# Minibinder edits against a Caulobacteraceae MmcQ/YjbR family DNA-binding protein

Target sequence: MASLDDLTRLCLALPEAANASDATGPRFEVAGKGFAWTYMARSAPRARRLPQPGKIAVRCSLERKEMLIAAAPDRFFDDDHYRGYPAVLVRLDMIEQAELAALLAEAWRLTALKALLKRIDKQGETGRATKSGGPDPT

Starting minibinder: MKNEDEMTDEELVEDFLEDIDFYAEQGPNFDEEREEIEKYLEKGDYEKAYKRLEKLFKKNKKLFRAEKKEVKEALKELLERNQ

Predicted starting complex, target first:
Amino acid sequence: MASLDDLTRLCLALPEAANASDATGPRFEVAGKGFAWTYMARSAPRARRLPQPGKIAVRCSLERKEMLIAAAPDRFFDDDHYRGYPAVLVRLDMIEQAELAALLAEAWRLTALKALLKRIDKQGETGRATKSGGPDPT
Amino acid sequence: MKNEDEMTDEELVEDFLEDIDFYAEQGPNFDEEREEIEKYLEKGDYEKAYKRLEKLFKKNKKLFRAEKKEVKEALKELLERNQ
């Protein structure tokens, strides 16, 4: 099972992830856009949304969200506000750290700018990239 | 006792503006609509605010499925109160 400390560690291990958490709860961003944040919900129609302890939203595609909820409704869920939004709701106390880590990495990749993704993917393919073609340094 | 957690019209219009921002993250630009609704909110003209919100949500019903119903009900309730 995952804790708030686990969430923070896993999010901040992602390239250029920023901690934008506040008094309402956790929020993690890349390039100023959230990829994981506090679930805010109403208790009744027209009621103000309030932070829901131990529950977060994680960015994902609508197709992926439907698959996750169907496969594991104990830890993944939706509500009327999120139904058309590309993020899945997660119960932290029901999800294992390895599954959460994978989900957060997917969310980060959906959110990160293309230039960052290209840099990370290029580094992963070659390990090192050297290019000669400029002026001789000596 | 009345539902103390229930939003006023002012608060509900503000909440709908936050919904616009929430869905705008997906790419659509709603700046003009948002500005128009904010002007009605500042004047306290919640009837016009709800009507403008309803127009926006109907035009974008794939994004605002729940909100379209919510604003229609809010407008109906407002008009009934003002009879």
């Amino acid at each position: 099972m995952a804790s708030l400390d686990d969430l923070t560690r896993l999010c901040l291990a992602l390239p250029e992830a920023a901690n934008a958490s506040d008094a309402t709860g956790p929020r993690f961003e890349v390039a100023g856009k959230g990829f994981a944040w506090t679930y805010m919900a109403r208790s009744a129609p027209r009621a103000r949304r309030l932070p829901q302890p131990g529950k977060i939203a994680v960015r994902c595609s609508l197709e992926r969200k439907e698959m996750l909820i169907a496969a594991a409704p104990d830890r993944f869920f939706d509500d009327d506000h999120y139904r058309g939004y590309p993020a899945v709701l997660v119960r932290l106390d029901m999800i294992e750290q390895a599954e959460l880590a994978a989900l957060l990495a997917e969310a980060w990749r959906l959110t990160a700018l293309k230039a960052l993704l290209k840099r990370i993917d290029k580094q992963g393919e070659t390990g090192r990239a050297t290019k000669s073609g400029g002026p001789d340094p000596t | 006792m009345k539902n103390e957690d229930e939003m006023t019209d002012e608060e509900l219009v503000e909440d709908f503006l936050e919904d616009i921002d929430f869905y705008a993250e997906q790419g659509p630009n709603f700046d003009e609509e948002r500005e128009e609704i904010e002007k009605y909110l500042e004047k306290g003209d919640y009837e016009k605010a709800y009507k403008r919100l309803e127009k926006l949500f109907k035009k974008n019903k794939k994004l605002f499925r729940a909100e379209k119903k919510e604003v229609k009900e809010a407008l109906k309730e407002l008009l009934e109160r003002n009879q």

All structures, gains, losses and neutral effects below were computed rather than measured.

## Mutant 1

The edits Asp19 to Pro, Glu25 to Met, Ala66 to Ile and Glu77 to His were together predicted to be damaging. No reliable pose emerged. They removed the acids that had paired with target Arg49, Arg59 and Arg46, and the proline may have distorted helix 1. The starting design remained the running best.

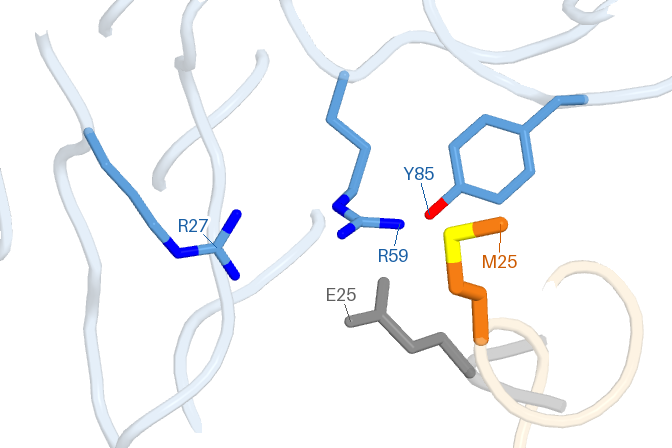
Glu25 to Met, overlaid on the earlier pose near target Arg27, Arg59 and Tyr85, with the old side chain gray, the new one orange and target residues blue. Only one of the repeated predictions is pictured each time, with dashes for its possible hydrogen bonds; the text goes by what most predictions agree on, which may be fewer bonds.

## Mutant 2

Asp9 to Trp, Glu11 to Asp, Asp15 to Trp and Glu25 to Met gave a large predicted loss. These helix 1 acids had formed salt bridges with target Arg42, Arg46, Arg48, Arg49 and Arg59. Trading most of them for hydrophobic groups probably suited this basic surface poorly, though the new pose was uncertain.

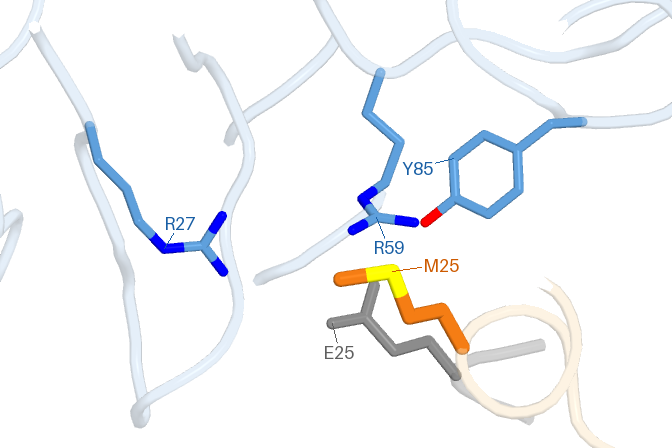
Glu25 to Met, overlaid on the earlier pose beside target Arg27, Arg59 and Tyr85.

## Mutant 3

Glu6 to Asn was predicted to be tolerated. This loop residue lost its salt bridge to target Arg46 but still packed against it, suggesting that its charge was dispensable. The edit was not kept.

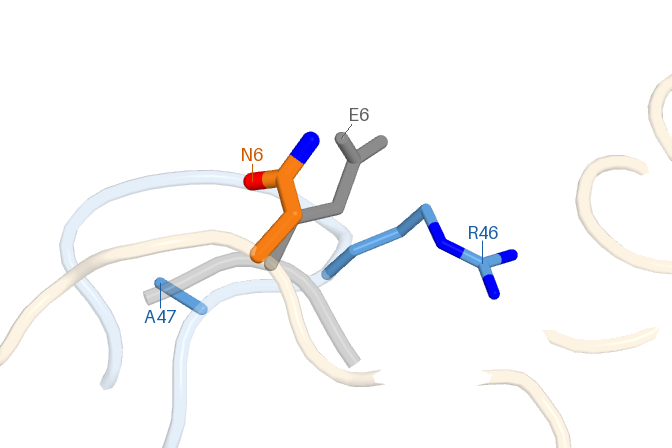
Glu6 to Asn beside target Arg46 and Ala47.

## Mutant 4

With Leu12 to Asp and Ala66 to Arg, predicted affinity decreased sharply. Leu12 in helix 1 had rested against target Arg46, and Ala66 in helix 4 against target Asp80. Both edits offered complementary charges, yet no dependable pose resulted. Lost hydrophobic packing or crowding may have been responsible.

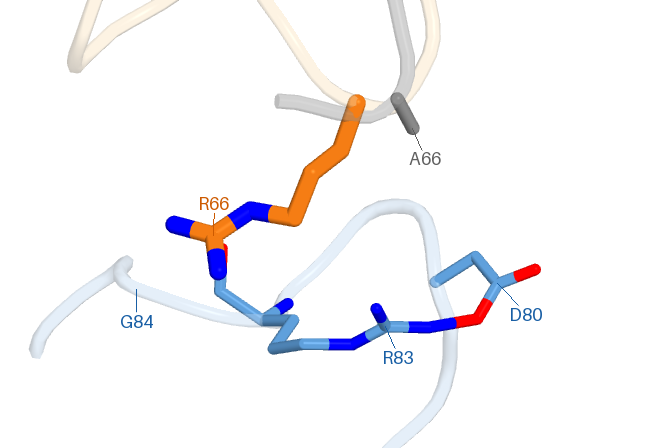
Ala66 to Arg near target Asp80, Arg83 and Gly84.

## Mutant 5

Asn3 to Ser left predicted affinity about unchanged and was not kept. Neither residue made lasting contact with the target. A backbone hydrogen bond between binder Asp5 and target Arg48 disappeared, apparently at little cost.

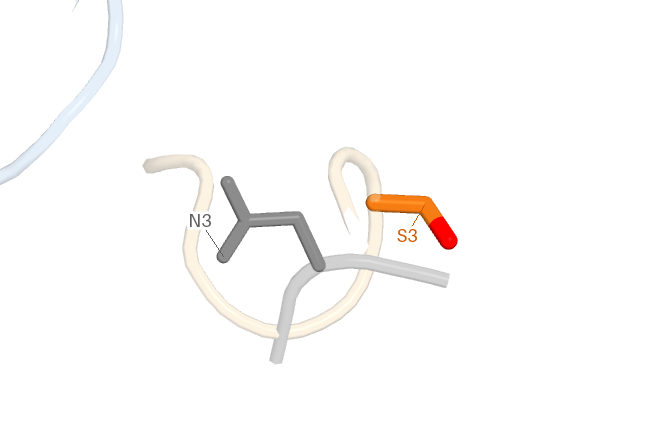
Asn3 to Ser, with the old binder overlaid on the new pose and no target residue close enough to draw.

## Mutant 6

Tyr23 to His was predicted to be neutral. The helix 1 tyrosine had hydrogen-bonded to the backbone of target His81 and packed against Tyr85, whereas histidine only grazed His81. Salt bridges from binder Asp15 to target Arg49 and binder Glu77 to target Arg46 also vanished. The contacts did not explain this tolerance, and the starting design stayed.

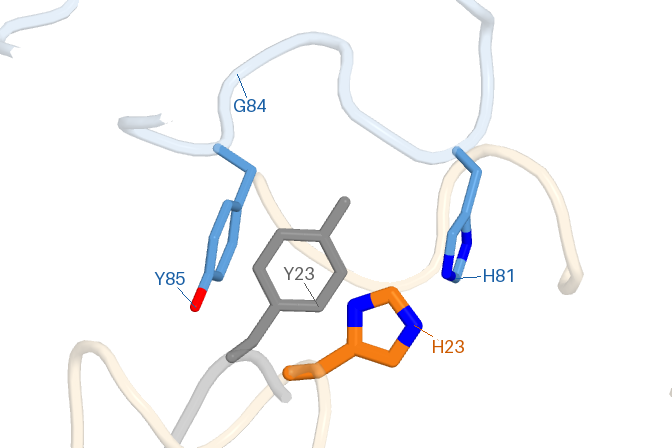
Tyr23 to His near target His81, Gly84 and Tyr85.

## Mutant 7

Gln26 to Glu was predicted to be advantageous. Glutamate preserved this helix 1 position's packing against target Tyr85 and Pro86 and added salt bridges to Lys33 and Arg59 on the target's strands. Adding charge with almost no change of shape probably explained the gain. This mutant became the running best.

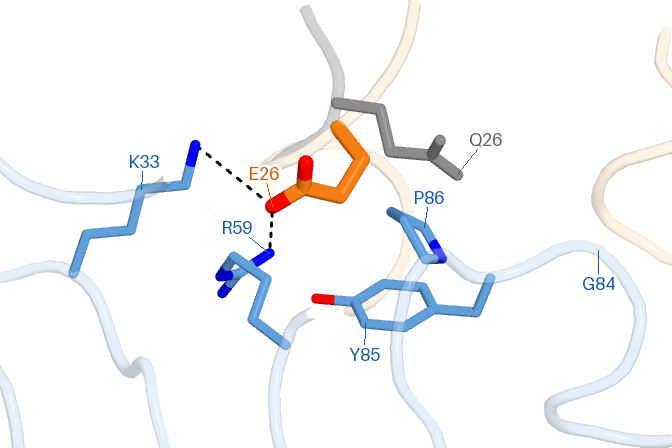
Gln26 to Glu among target Lys33, Arg59, Gly84, Tyr85 and Pro86.

## Mutant 8

Asp15 to Ser and Arg65 to Val increased predicted affinity. Ser15 replaced salt bridges to target Arg42 and Arg49 with a hydrogen bond to Arg42, while binder Asp19 and Glu70 gained salt bridges to Arg42 and Arg49, respectively. In helix 4, Arg65 had sat close to the like-charged target Arg83. Valine packed against Arg83 and Asp80, and the backbone of binder Ala66 now hydrogen-bonded to that of target Asp80. Relieved repulsion was a plausible cause, although neither edit was tested alone. Both entered the running best.

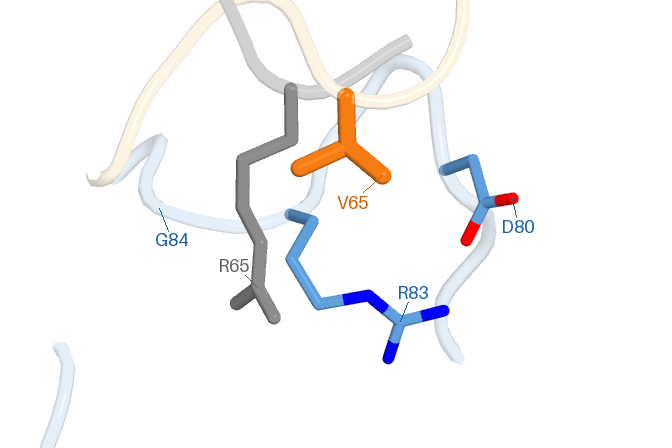
Arg65 to Val beside target Asp80, Arg83 and Gly84.

## Mutant 9

Glu6 to Leu and Phe22 to Leu produced a predicted loss. Position 6 still lay against target Arg46. In helix 1, Phe22 had packed against target His81, Tyr82 and Tyr85, but leucine reached only Tyr85. The smaller side chain probably covered this aromatic patch less well, though its effect was not isolated.

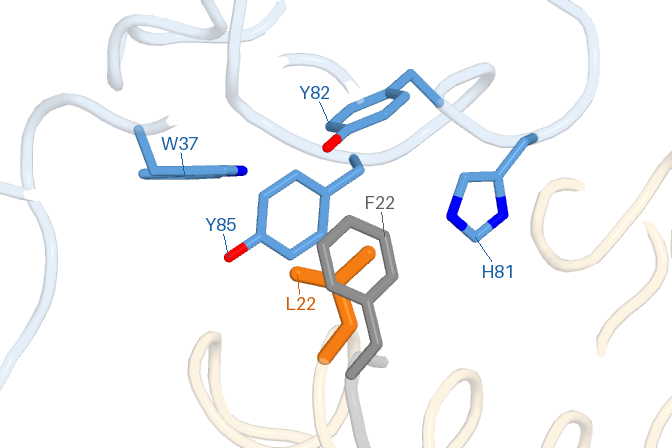
Phe22 to Leu near target Trp37, His81, Tyr82 and Tyr85.

## Mutant 10

Phe16 to Ile was predicted to be severely damaging. Phenylalanine had only brushed target Arg42, and isoleucine made no persistent contact. However, binder Met7, Asp9 and Leu12 each lost an interaction with target Arg46, suggesting that Phe16 helped hold the start of helix 1 and the preceding loop in position.

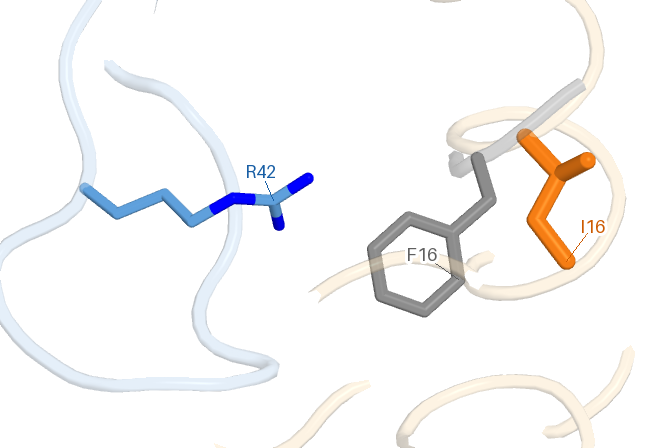
Phe16 to Ile near target Arg42.

## Mutant 11

Predicted affinity decreased with Leu12 to Phe. The ring kept leucine's packing against target Arg46 and also reached Arg42. Elsewhere, binder Met7 lost a hydrogen bond to target Arg46, and binder Leu63 and Val65 lost contact with target Gly84 and Asp80, respectively. In these surroundings, the extra bulk may have shifted the binder.

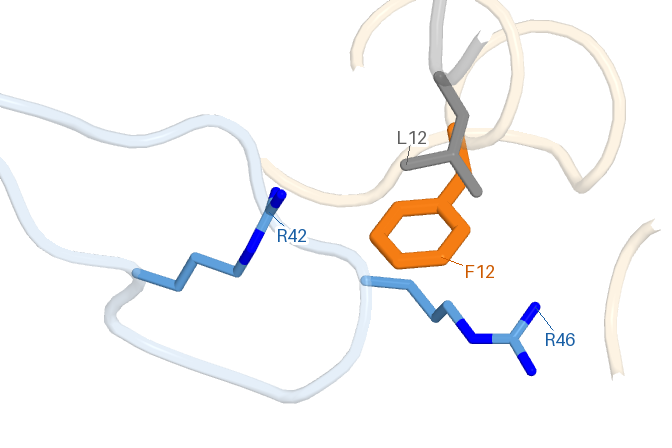
Leu12 to Phe beside target Arg42 and Arg46.

## Mutant 12

Glu6 to Trp, Glu26 to Arg, Val65 to Arg and Glu67 to Gln brought a large predicted loss. Trp6 still packed against target Arg46. Arg26 gave up the salt bridges to target Lys33 and Arg59, and the new arginines faced target Arg59 and Arg83. Gln67 in helix 4 kept a hydrogen bond to target His81 but lost the salt bridge to Arg49. Together, the edits probably replaced attraction with repulsion.

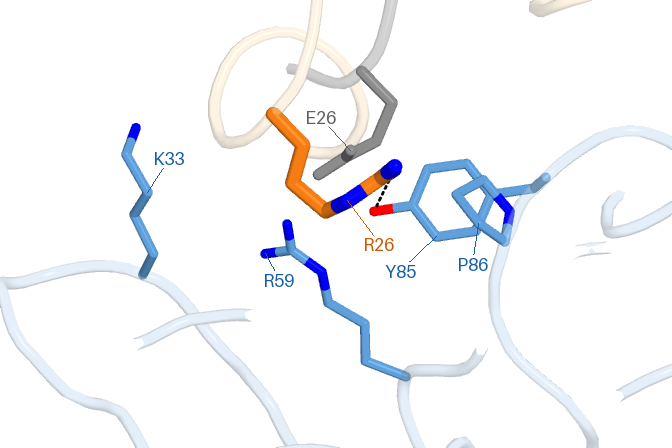
Glu26 to Arg near target Lys33, Arg59, Tyr85 and Pro86.

## Mutant 13

For Met7 to Ala, predicted affinity fell steeply. Alanine retained the backbone-to-backbone hydrogen bond with target Arg46 but lost methionine's other hydrogen bond there and its packing against Ala47 and Arg48. Binder Glu11 also lost its salt bridge to target Arg48. A larger hydrophobic side chain seemed necessary to seat the binder's loop against the target's.

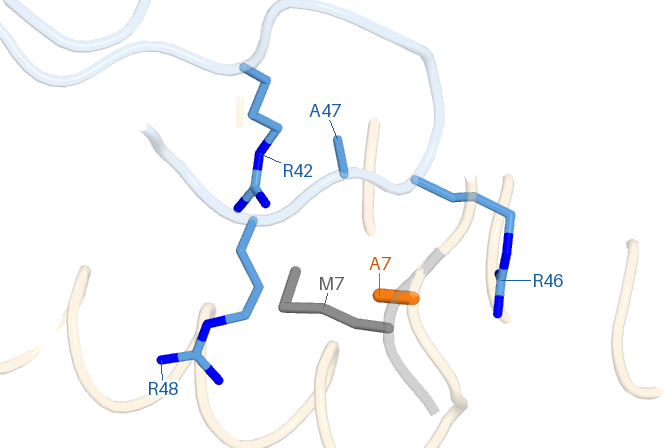
Met7 to Ala near target Arg42, Arg46, Ala47 and Arg48.

## Mutant 14

Glu11 to Trp, Phe22 to Ala, Ala66 to Tyr and Glu70 to Tyr were predicted to be highly damaging. The mutant could not be placed with confidence. The edits removed acids paired with target Arg42, Arg48 and Arg49, stripped the ring from the aromatic patch, and added bulk beside target Asp80 and His81. Any of these could have contributed.

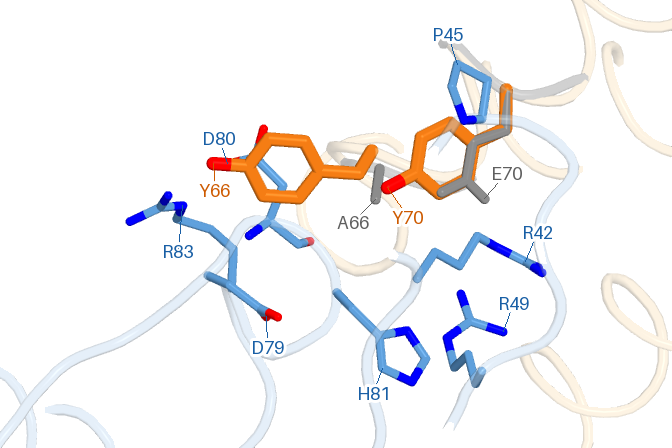
Glu70 to Tyr and Ala66 to Tyr, overlaid on the earlier pose near target Arg42, Pro45, Arg49, Asp79, Asp80, His81 and Arg83.

## Mutant 15

Asp9 to His led to a predicted loss. At the start of helix 1, the salt bridge to target Arg46 became a hydrogen bond, and binder Met7 lost a hydrogen bond to the same arginine. Binder Glu70 gained a salt bridge to it, but this apparently did not make up for the missing aspartate.

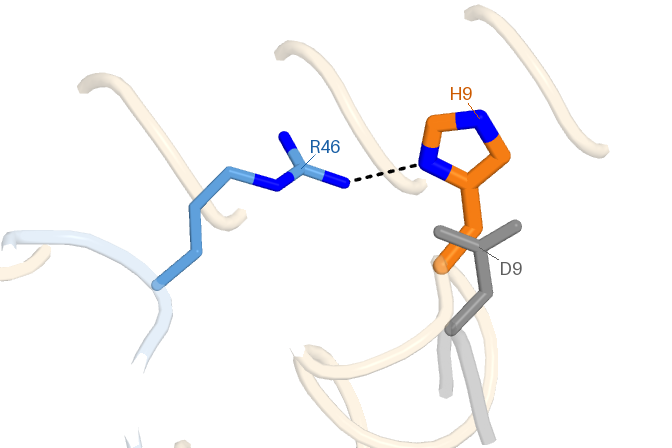
Asp9 to His beside target Arg46.

## Mutant 16

Met7 to Leu, Leu12 to Phe, Tyr23 to Lys and Leu41 to Gly together gave a predicted gain. Leu7 preserved methionine's hydrogen bonds and packing and also lay against target Arg46. Phe12 again reached target Arg42 and Arg46. Lys23 kept tyrosine's hydrogen bond to the target His81 backbone and its packing against His81 and Tyr85. Position 41, in helix 2, made no lasting target contact before or after. Elsewhere, binder Phe22 reached target Trp37, and binder Tyr50 hydrogen-bonded to target Arg46.

Since Leu12 to Phe alone had been a predicted loss, the accompanying edits may have accommodated the ring or outweighed its cost. No single edit could be credited, and all four were kept.

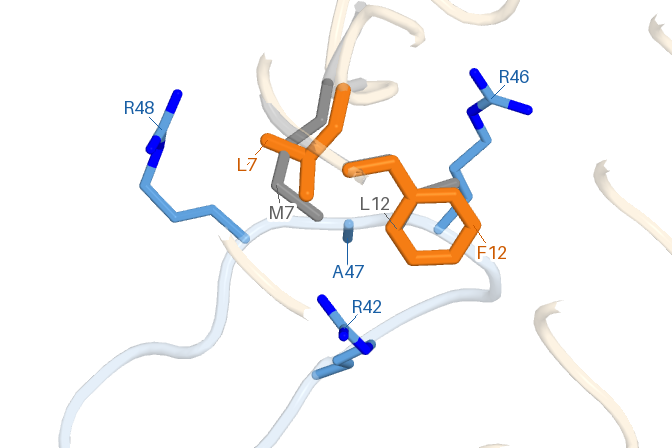
Met7 to Leu and Leu12 to Phe near target Arg42, Arg46, Ala47 and Arg48.

## Final design and target preferences

Mutant 16, which also carried the edits of mutants 7 and 8, was the best overall, with a confidently modelled interface and a large predicted gain over the start.

Final sequence: MKNEDELTDEEFVESFLEDIDFKAEEGPNFDEEREEIEKYGEKGDYEKAYKRLEKLFKKNKKLFVAEKKEVKEALKELLERNQ

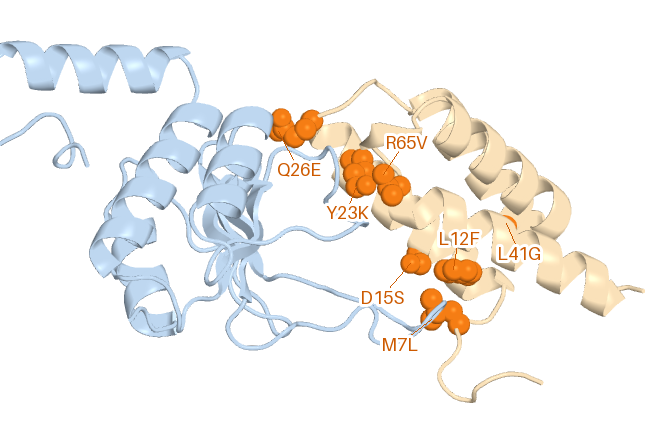
The final complex, with the target pale blue, the binder pale orange and side chains that differ from the start as orange spheres.

The predictions favored acids facing the target's basic residues, most clearly binder Asp9 at target Arg46 and binder Glu26 at target Lys33 and Arg59. Binder Glu11, Asp19, Glu25, Glu67 and Glu70 extended this pattern, though none was tested alone. Not every acid was needed, as binder position 6 tolerated asparagine and position 15 ended as serine.

They also favored methionine or leucine at binder position 7, against the target's Arg46 to Arg48 loop, and phenylalanine at both 16, probably as structural support, and 22, on the aromatic patch. Position 12 suited leucine or, depending on the other edits, phenylalanine, while 23 was permissive. Small, uncharged residues at binder positions 65 and 66 fitted beside target Asp80.

The changes to avoid, by these predictions, were shrinking binder residues 7, 16 or 22, placing arginine opposite target Arg59 or Arg83, adding bulk at binder position 66, and removing several salt-bridging acids at once, although most of these were seen only in combined edits.